Editing an antibody Fv against ArdA

The target is ArdA, a bacterial antirestriction protein. The site on it is a largely helical surface where aromatic and aliphatic side chains lie beside an arginine, among many acidic residues.

Target sequence: MRIYLLNNTKPYHDEDDGYSGDWFNCPINFDEVREKLGVENEEQVEIADYELPFHINTDTPIWEINALCRFVLEIDGTPIGNEMKAIQQKWFDSFEDFIDHKDEIRYYDVGDGAALAEYLICEENIFGEIPHELQKHIDYHSYGNELEMDDRYLFTTSGVFRYQ

Starting Fv: VH: EVQLLESGGGLEQPGGSLRLSCVVSGFTISSYAMNWVRQAPGKGLEWVAIIYGKFNFTYHADSVKGRFTISRDDSKNTLFLQMNNLRAEDTAVYYCTTQDPDDYSGSFDFWGQGTLVTVSS VL: DIVMTQSPLSLPVSPGEPASISCRSTQSLLLNNDNFLDWYLQKPGQSPQLLIYLASNRDSGVPDRFSGSGSGTYFTLKISRVEAEDFGVYYCVQQLLYPATFGQGTKLEIK

Co-folded model of the target and the binder:
């Protein structure tokens, strides 16, 4: 996660300016920005580019960018973090909306619908406790196909997520 | 001089509501990240909620999400915490506190004096 | 959430003696060569006040008898000579991830 900042006190017509901008890792230490760009405050910088898992505007405050980056760090390396783009696209209107509800998302470490069906029926007992001898005769593939069409589930290469 | 003055605390019944205010002088609250932090009697500190940015980005602790709402009125330089469906575990001194957006450390720089909220039947 | 654990919870000390308080986190607080760990002092009847930020930097106006050290998951606050105004409850706070989380506090009290 990083952003490209420009010193906006050195306009494009200043050909003797050996200084334009640089990439800064998020969360951004503004003392580093001051030193590298020769600026005093945020009003003297402009966001020209970024590599972030969320959208920002050219007028987004650096503190806001840093806070959003800290939320990404919290989920980094988790199943939810690995699939946050797909999760957000399926269930949420914004990155903020996703962050506000991320603890309501369930994760199942299963590879397909049949595996999910077996887990739900046999471990979570969604149809009540079924005698072990009968469990082996259930058509998990058929029920798994229904789960794959259920909008409450999202199937990914990292596993299966459920929201609501 | 920077001052943060909380008000609106008091005694309430479980399921009731309170609205806390934090009046700020010495700086413009829209330029800072504004927080509520609480401290139950004889216990440590717990972060409650944050509001910041030009677009009023908000985030609430899981223990209060859906019941409490942080907000601000920039024209009055005032921070609010609307507390609904109060529970006994919400009993605490509530502080408003600031984080300087230019301060990469995220430290809580200025603190109010606190206002006591008591929830008991 | 990152859990912060302080030790000891109560530290009786005589004025003029050194004091040392430790803080552990369940996850590393090190990012970009900085440790996102604060120390606060809450004196009796007062709100908390910042002492140390980024593990080792004293806030403006904090006496140099206070020093912070440590990295990753283990941090220490030291007071070289305890003064009368130093008594109160000390908190470590991680500022790396949301929500910010506080240690349970260490009460520095007169022996």
């Amino acid at each position: 996660m990083r952003i490209y900042l420009l010193n906006n006190t050195k306009p494009y017509h200043d050909e003797d300016d050996g200084y334009s901008g640089d990439w800064f890792n998020c969360p951004i230490n503004f003392d580093e920005v001051r030193e590298k760009l020769g600026v005093e405050n945020e009003e003297q910088v402009e966001i020209a580019d970024y590599e972030l898992p969320f959208h920002i505007n050219t007028d987004t405050p650096i503190w806001e960018i840093n806070a959003l980056c800290r939320f990404v760090l919290e989920i980094d390396g988790t199943p939810i973090g690995n699939e946050m783009k797909a999760i957000q696209q399926k269930w949420f209107d914004s990155f903020e909306d996703f962050i506000d509800h991320k603890d309501e998302i369930r994760y199942y470490d299963v590879g397909d619908g049949a595996a999910l069906a077996e887990y739900l029926i046999c471990e979570e007992n969604i149809f009540g406790e079924i005698p072990h001898e009968l469990q082996k005769h259930i058509d998990y593939h058929s029920y798994g196909n229904e789960l794959e069409m259920d909008d409450r589930y999202l199937f990914t290469t990292s596993g299966v997520f459920r929201y609501q | 001089e920077v001052q943060l003055l909380e008000s609106g605390g008091g005694l309430e019944q479980p399921g009731g509501s309170l609205r806390l205010s934090c009046v700020v002088s010495g700086f413009t609250i829209s330029s800072y990240a504004m927080n509520w932090v609480r401290q139950a009697p004889g216990k440590g500190l717990e972060w409650v909620a944050i509001i910041y940015g030009k677009f009023n980005f908000t985030y609430h602790a899981d223990s209060v999400k859906g019941r409490f709402t942080i907000s601000r009125d920039d024209s009055k330089n005032t921070l609010f915490l609307q507390m609904n469906n109060l529970r006994a575990e919400d009993t605490a001194v509530y502080y408003c506190t600031t984080q300087d957006p230019d301060d990469y450390s995220g430290s809580f720089d200025f603190w109010g004096q606190g206002t006591l909220v008591t929830v008991s039947s | 959430d990152i859990v912060m654990t302080q030790s000891p919870l109560s530290l009786p000390v005589s004025p003029g003696e050194p004091a040392s308080i430790s803080c552990r986190s369940t996850q590393s607080l090190l990012l970009n060569n900085d440790n996102f760990l604060d120390w606060y002092l809450q004196k009796p009847g007062q709100s908390p006040q910042l002492l140390i930020y980024l593990a080792s930097n004293r806030d403006s106006g904090v006496p140099d008898r206070f020093s912070g050290s440590g990295s990753g998951t283990y941090f220490t606050l030291k007071i070289s000579r305890v003064e009368a105004e130093d008594f109160g409850v000390y908190y470590c706070v991680q500022q790396l991830l949301y929500p910010a989380t506080f240690g349970q506090g260490t009460k520095l009290e007169i022996k």

Binder residues are marked HC (heavy chain) or LC (light chain) and numbered sequentially along each chain; unmarked residues belong to ArdA. All structures and binding changes here are computed, not measured.

The starting Fv is the first baseline, and edits carry forward only when they improve on the baseline. We begin with lysine in place of HC Phe57, a CDR-H2 residue resting against Phe71 and Glu96. Once lysine is in the sequence, predicted affinity is lower. No reliable pose emerges, but a possible charge pair with Glu96 seems a poor trade for aromatic packing.

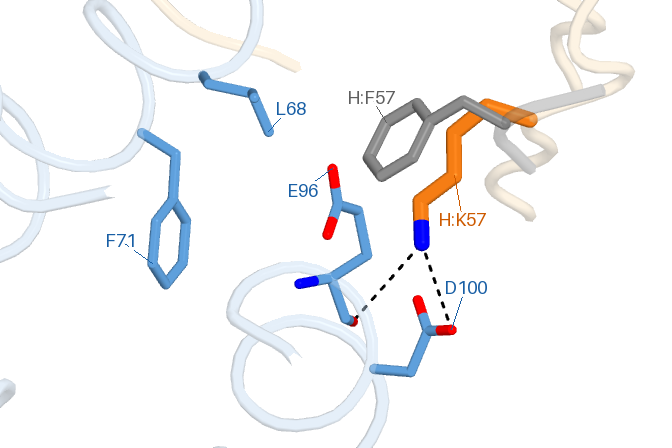
Lysine (orange) in place of HC Phe57 (gray), with target Leu68, Phe71, Glu96 and Asp100 (blue). Here and below, any dashes link polar atoms that lie close in one sampled model; a bond that most other predictions lack is treated as absent in the text.

The next step puts arginine in place of HC Gly53, tyrosine in place of HC Lys54, and methionine in place of both HC Tyr59 and LC Leu31. The first two graze Glu64, the lysine also Asp59; HC Tyr59 contacts Phe71 and Ile99, and LC Leu31 meets Pro27. The computed binding call is a loss. The pose is uncertain, and no single edit can be blamed.

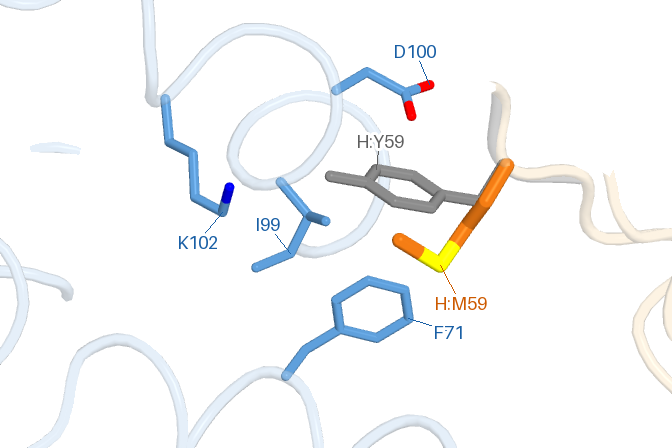
Methionine in place of HC Tyr59, overlaid on the baseline pose, with Phe71, Ile99, Asp100 and Lys102.

Now consider asparagine in place of HC Tyr52, which lies against Trp63, Glu64 and Ala67 from CDR-H2. The prediction is essentially no change, so the baseline stays. Asparagine keeps only the Trp63 contact, suggesting that the ring adds little overall.

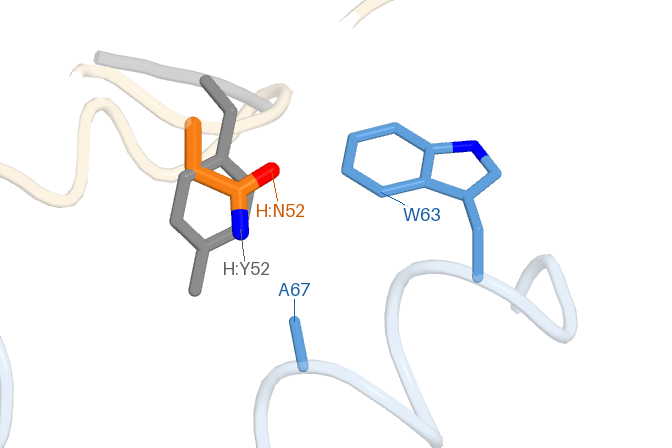
Asparagine in place of HC Tyr52, the old binder overlaid on the new pose, with Trp63 and Ala67.

Another step combines arginine in place of HC Tyr52, phenylalanine in place of HC Tyr59, arginine in place of HC Tyr104 and glutamine in place of LC Tyr98. HC Tyr104 covers Pro27, Ile28 and Asn29 while its backbone bonds to Arg70; LC Tyr98 touches Ala67, Arg70 and Phe71. Against ArdA, this makes for a worse predicted binder. There is no dependable pose, though removing so much aromatic surface is a plausible cause.

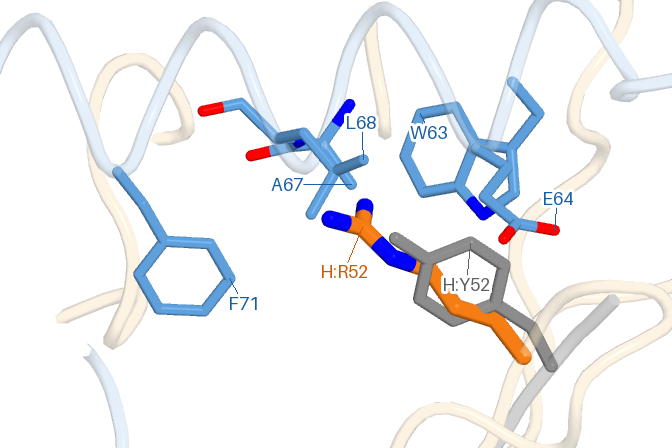
Arginine in place of HC Tyr52, overlaid on the baseline pose, with Trp63, Glu64, Ala67, Leu68 and Phe71.

Back beside Phe71 and Glu96, asparagine goes in place of HC Phe57. In the model, it seems unfavorable to binding. Its contacts are unresolved, but a short amide probably cannot replace the ring's nonpolar face.

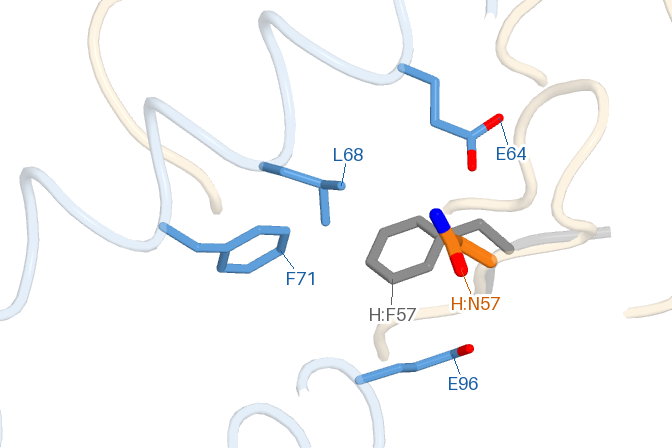
Asparagine in place of HC Phe57, overlaid on the baseline pose, with Glu64, Leu68, Phe71 and Glu96.

Next is glutamine in place of LC Leu96, a CDR-L3 residue that only brushes Arg70. If this edit were made, binding would be expected to suffer. With no trustworthy pose and so slight an original contact, the interface does not explain why.

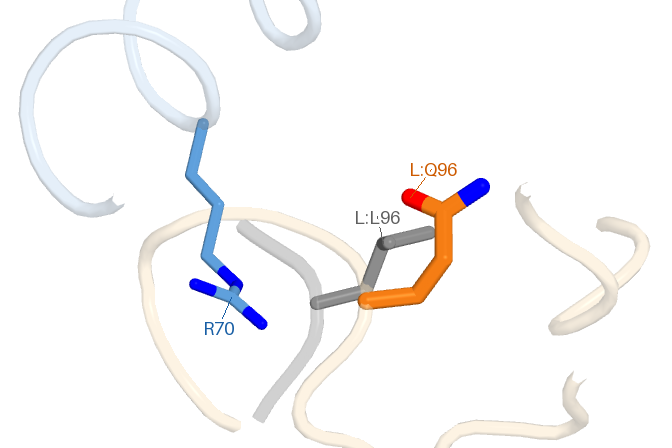
Glutamine in place of LC Leu96, with Arg70.

At the same position by Arg70, take tryptophan in place of LC Leu96. Once it is in, modelled affinity is lower. The variant cannot be placed reliably; the indole may be too bulky for this loop.

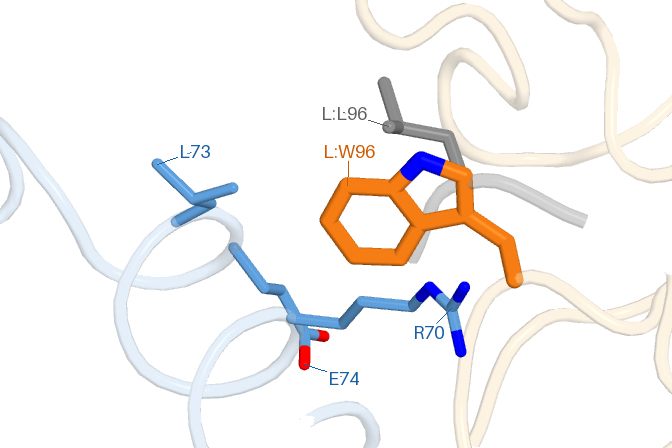
Tryptophan in place of LC Leu96, with Arg70, Leu73 and Glu74.

The following step has arginine in place of HC Tyr52, serine in place of HC Thr58, tryptophan in place of HC Tyr59 and isoleucine in place of LC Leu31. The threonine skims Asp100, the tyrosines cover the patches around Trp63 and Phe71, and the leucine touches Pro27. The predicted binding call is a loss. No clear structure results, and the edits' effects cannot be separated.

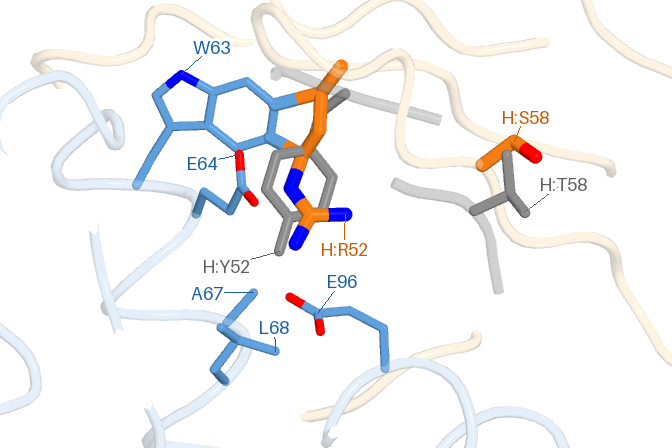
Arginine in place of HC Tyr52 and serine in place of HC Thr58, with Trp63, Glu64, Ala67, Leu68 and Glu96.

Look next at glutamine in place of HC Asp102, a CDR-H3 carboxylate close to the similarly charged Glu42. The prediction is that binding stays about level, and the edit is set aside. Glutamine finds no lasting partner, and the repulsion it removes is probably weak.

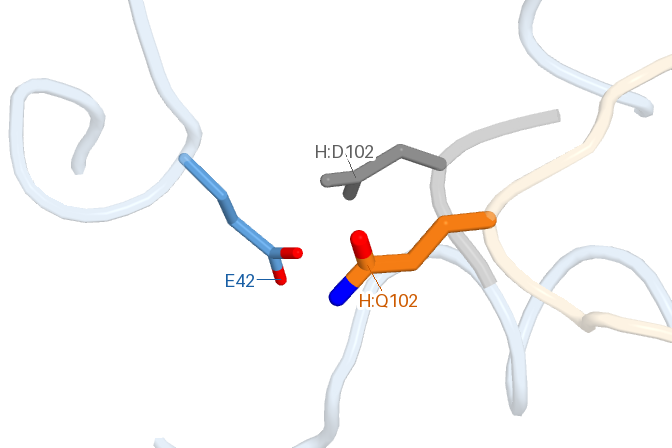
Glutamine in place of HC Asp102, with Glu42.

Serine in place of HC Phe57 changes the residue facing Phe71 and Glu96. Against the target, it makes for a worse binder in the model. The pose is unsettled, but lysine, asparagine and serine together suggest that this position needs hydrophobic surface.

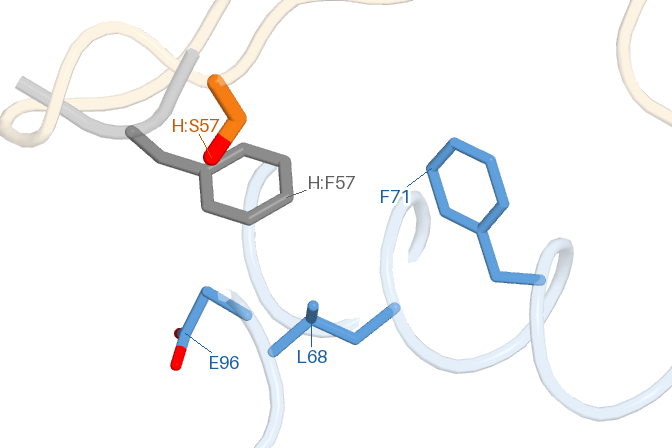
Serine in place of HC Phe57, with Leu68, Phe71 and Glu96.

Then comes tyrosine in place of LC Leu96, at the edge of Arg70. Placed in the baseline, it appears unfavorable to predicted binding, and gives no firm pose. Since an amide and both aromatics fall short, leucine's aliphatic shape may help support CDR-L3.

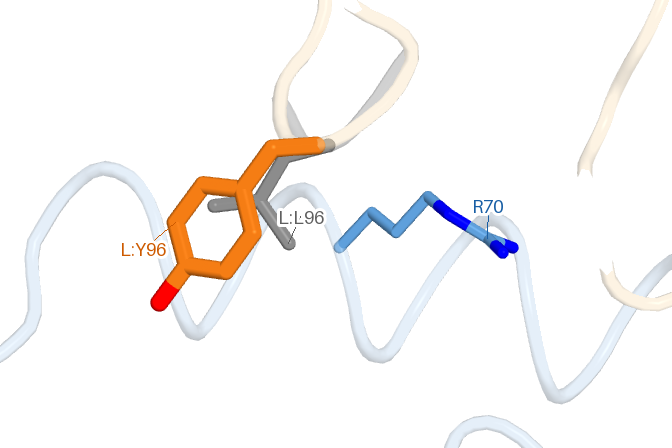
Tyrosine in place of LC Leu96, with Arg70.

In CDR-H3, asparagine goes in place of HC Gly106, which scarcely reaches Trp63. With this edit made, binding is expected to improve, and it joins the baseline. Asparagine settles against Arg70, plausibly filling space that glycine leaves empty. Elsewhere, HC Ala33 loses contact with Trp63, and LC Asp1 is no longer close to the like charge of Glu74.

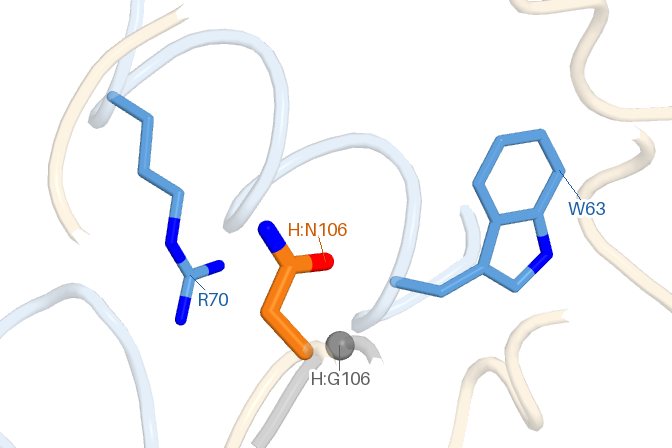
Asparagine in place of HC Gly106, with Trp63 and Arg70.

The next edit is leucine in place of HC Tyr52, whose ring now touches Trp63 and Ala67. Once leucine is in the sequence, predicted affinity is higher, and it is kept. Leucine contacts Ala67 and Leu68, while new hydrogen bonds join the HC Lys54 backbone to Glu64 and HC Thr58 to Glu96. A compact nonpolar side chain may let CDR-H2 sit closer; asparagine, neutral on the earlier baseline, is compact but polar.

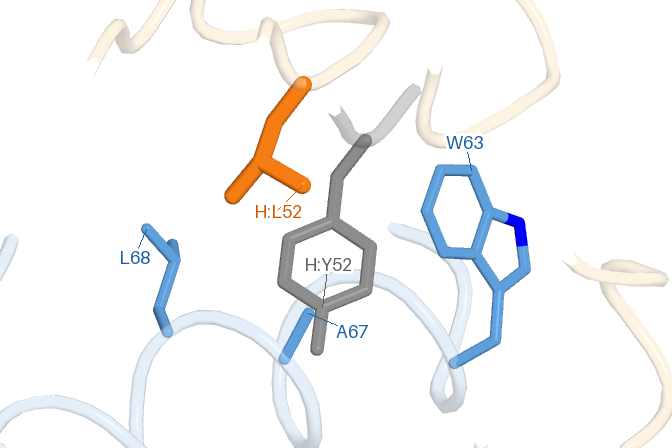
Leucine in place of HC Tyr52, with Trp63, Ala67 and Leu68.

A step across both CDR3 loops puts tryptophan in place of HC Pro101, threonine in place of HC Tyr104, proline in place of LC Leu97 and alanine in place of LC Tyr98. In order, the old residues touch Trp63; Pro27 through Asn29; Leu73; and Ala67, Arg70 and Phe71. Both tyrosine backbones also bond to Arg70. The computed binding call is a large loss, with no credible pose. Lost packing and distorted loops could both contribute, but no edit is isolated.

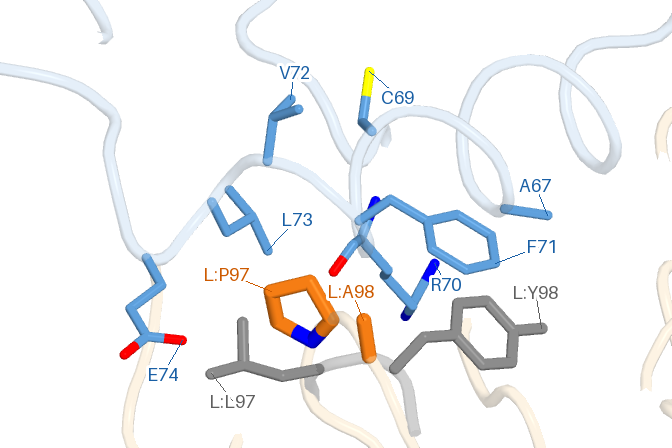
Alanine in place of LC Tyr98 and proline in place of LC Leu97, overlaid on the baseline pose, with Ala67 and Cys69 through Glu74.

Now take arginine in place of HC Tyr32, methionine in place of HC Gln99, arginine in place of LC Leu31 and glutamine in place of LC Asp34. HC Tyr32 grazes Trp63, and HC Gln99 has no stable contact in this baseline. In CDR-L1, the leucine rests on Pro27 and the aspartate hydrogen-bonds to Asn29. The prediction is enhanced binding, and all four edits carry forward.

LC Arg31 forms a salt bridge with Asp76, HC Met99 lies against Trp63 and LC Gln34 against Asn29, while HC Arg32 remains marginal. The HC Gly53 backbone gains a bond to Glu64. HC Tyr104 gives up Ile28, Asn29 and its Arg70 bond for contact with Phe30 and a hydrogen bond to Glu42. Added positive charge and nonpolar cover for Trp63 plausibly suit this acidic site, though the credit belongs to the group.

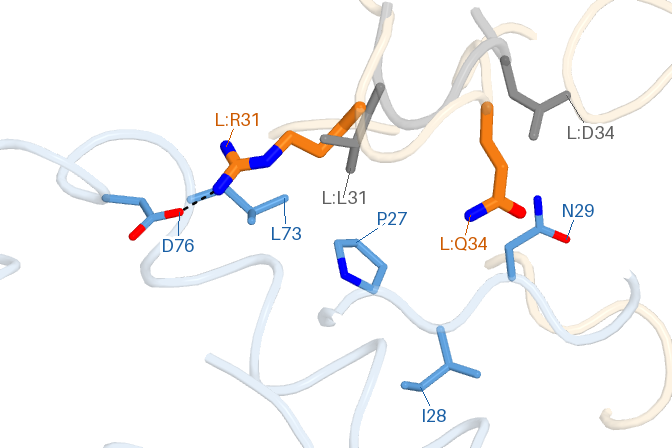
Arginine in place of LC Leu31 and glutamine in place of LC Asp34, with Pro27, Ile28, Asn29, Leu73 and Asp76.

Asparagine in place of LC Gln95 shortens a CDR-L3 residue that hydrogen-bonds to Arg70 through both backbone and side chain. Against ArdA, it makes for a binder predicted to be much the same, and is not kept. Only the backbone bond survives, so the side-chain bond seems dispensable.

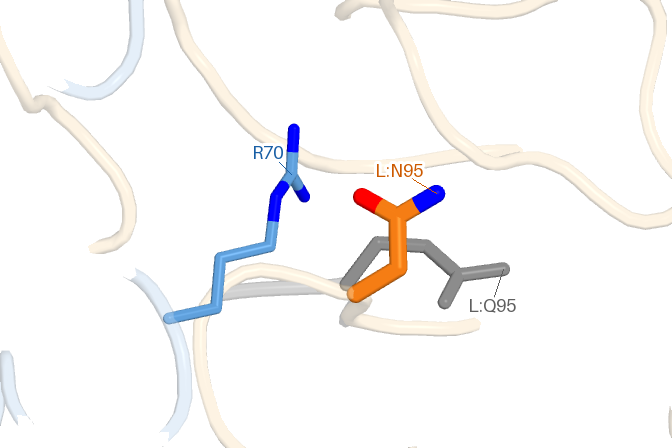
Asparagine in place of LC Gln95, with Arg70.

Leucine then goes in place of HC Lys54, which by now pairs with Asp59 and bonds to Glu64 through its backbone. It seems inconsequential for modelled binding, so lysine stays. Leucine retains the backbone bond and touches Pro61, perhaps offsetting the lost salt bridge.

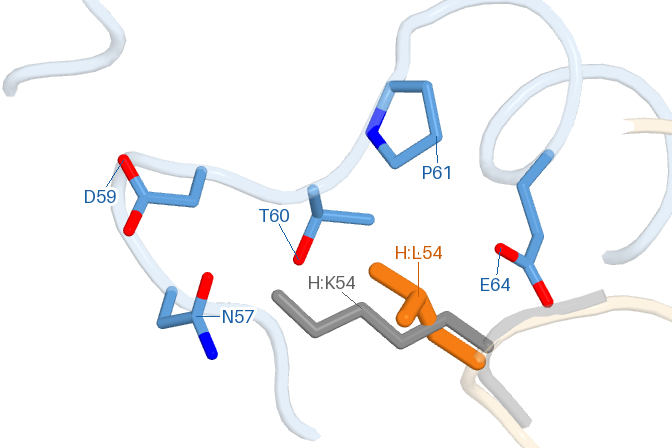
Leucine in place of HC Lys54, with Asn57, Asp59, Thr60, Pro61 and Glu64.

The best design carries HC Arg32, HC Leu52, HC Met99, HC Asn106, LC Arg31 and LC Gln34. It is predicted to bind far better than the start, with a confidently modelled interface.

Final Fv: VH: EVQLLESGGGLEQPGGSLRLSCVVSGFTISSRAMNWVRQAPGKGLEWVAIILGKFNFTYHADSVKGRFTISRDDSKNTLFLQMNNLRAEDTAVYYCTTMDPDDYSNSFDFWGQGTLVTVSS VL: DIVMTQSPLSLPVSPGEPASISCRSTQSLLRNNQNFLDWYLQKPGQSPQLLIYLASNRDSGVPDRFSGSGSGTYFTLKISRVEAEDFGVYYCVQQLLYPATFGQGTKLEIK

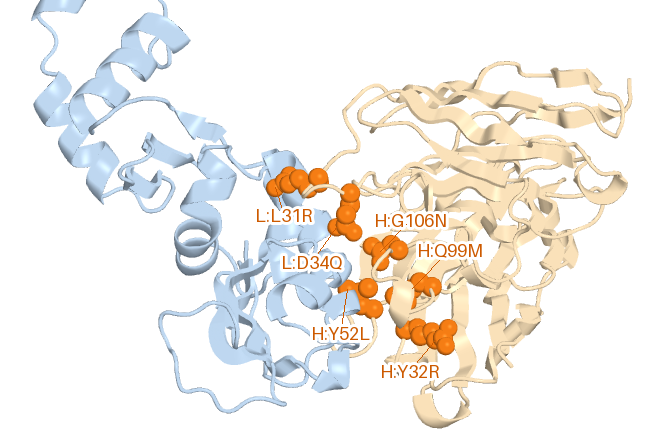
The final complex, with ArdA pale blue, the binder pale orange and side chains that differ from the start as orange spheres.

The predictions favor hydrophobic cover for ArdA's helical face: phenylalanine at HC 57 over Leu68, Phe71, Phe95 and Ile99, with HC Tyr59 alongside, and a compact aliphatic residue at HC 52 against Ala67 and Leu68. HC Phe55 extends this patch, HC Met99 and HC Pro101 meet Trp63, and the CDR-H2 backbone hydrogen-bonds to Glu64. Around Arg70, they favor asparagine over glycine at HC 106, leucine at LC 96, which in the final model reaches Leu73, and preserved CDR-L3 backbone bonds. A positive charge at LC 31 facing Asp76 looks useful, although, like HC Met99, it is tested only in a group.

The predictions disfavor polar residues at HC 57 and glutamine or large aromatics at LC 96. Combinations that replace HC Tyr59, or HC Tyr104 together with LC Tyr98, also fare poorly. The charges at HC 54 and HC 102 and the amide's length at LC 95 appear to matter little.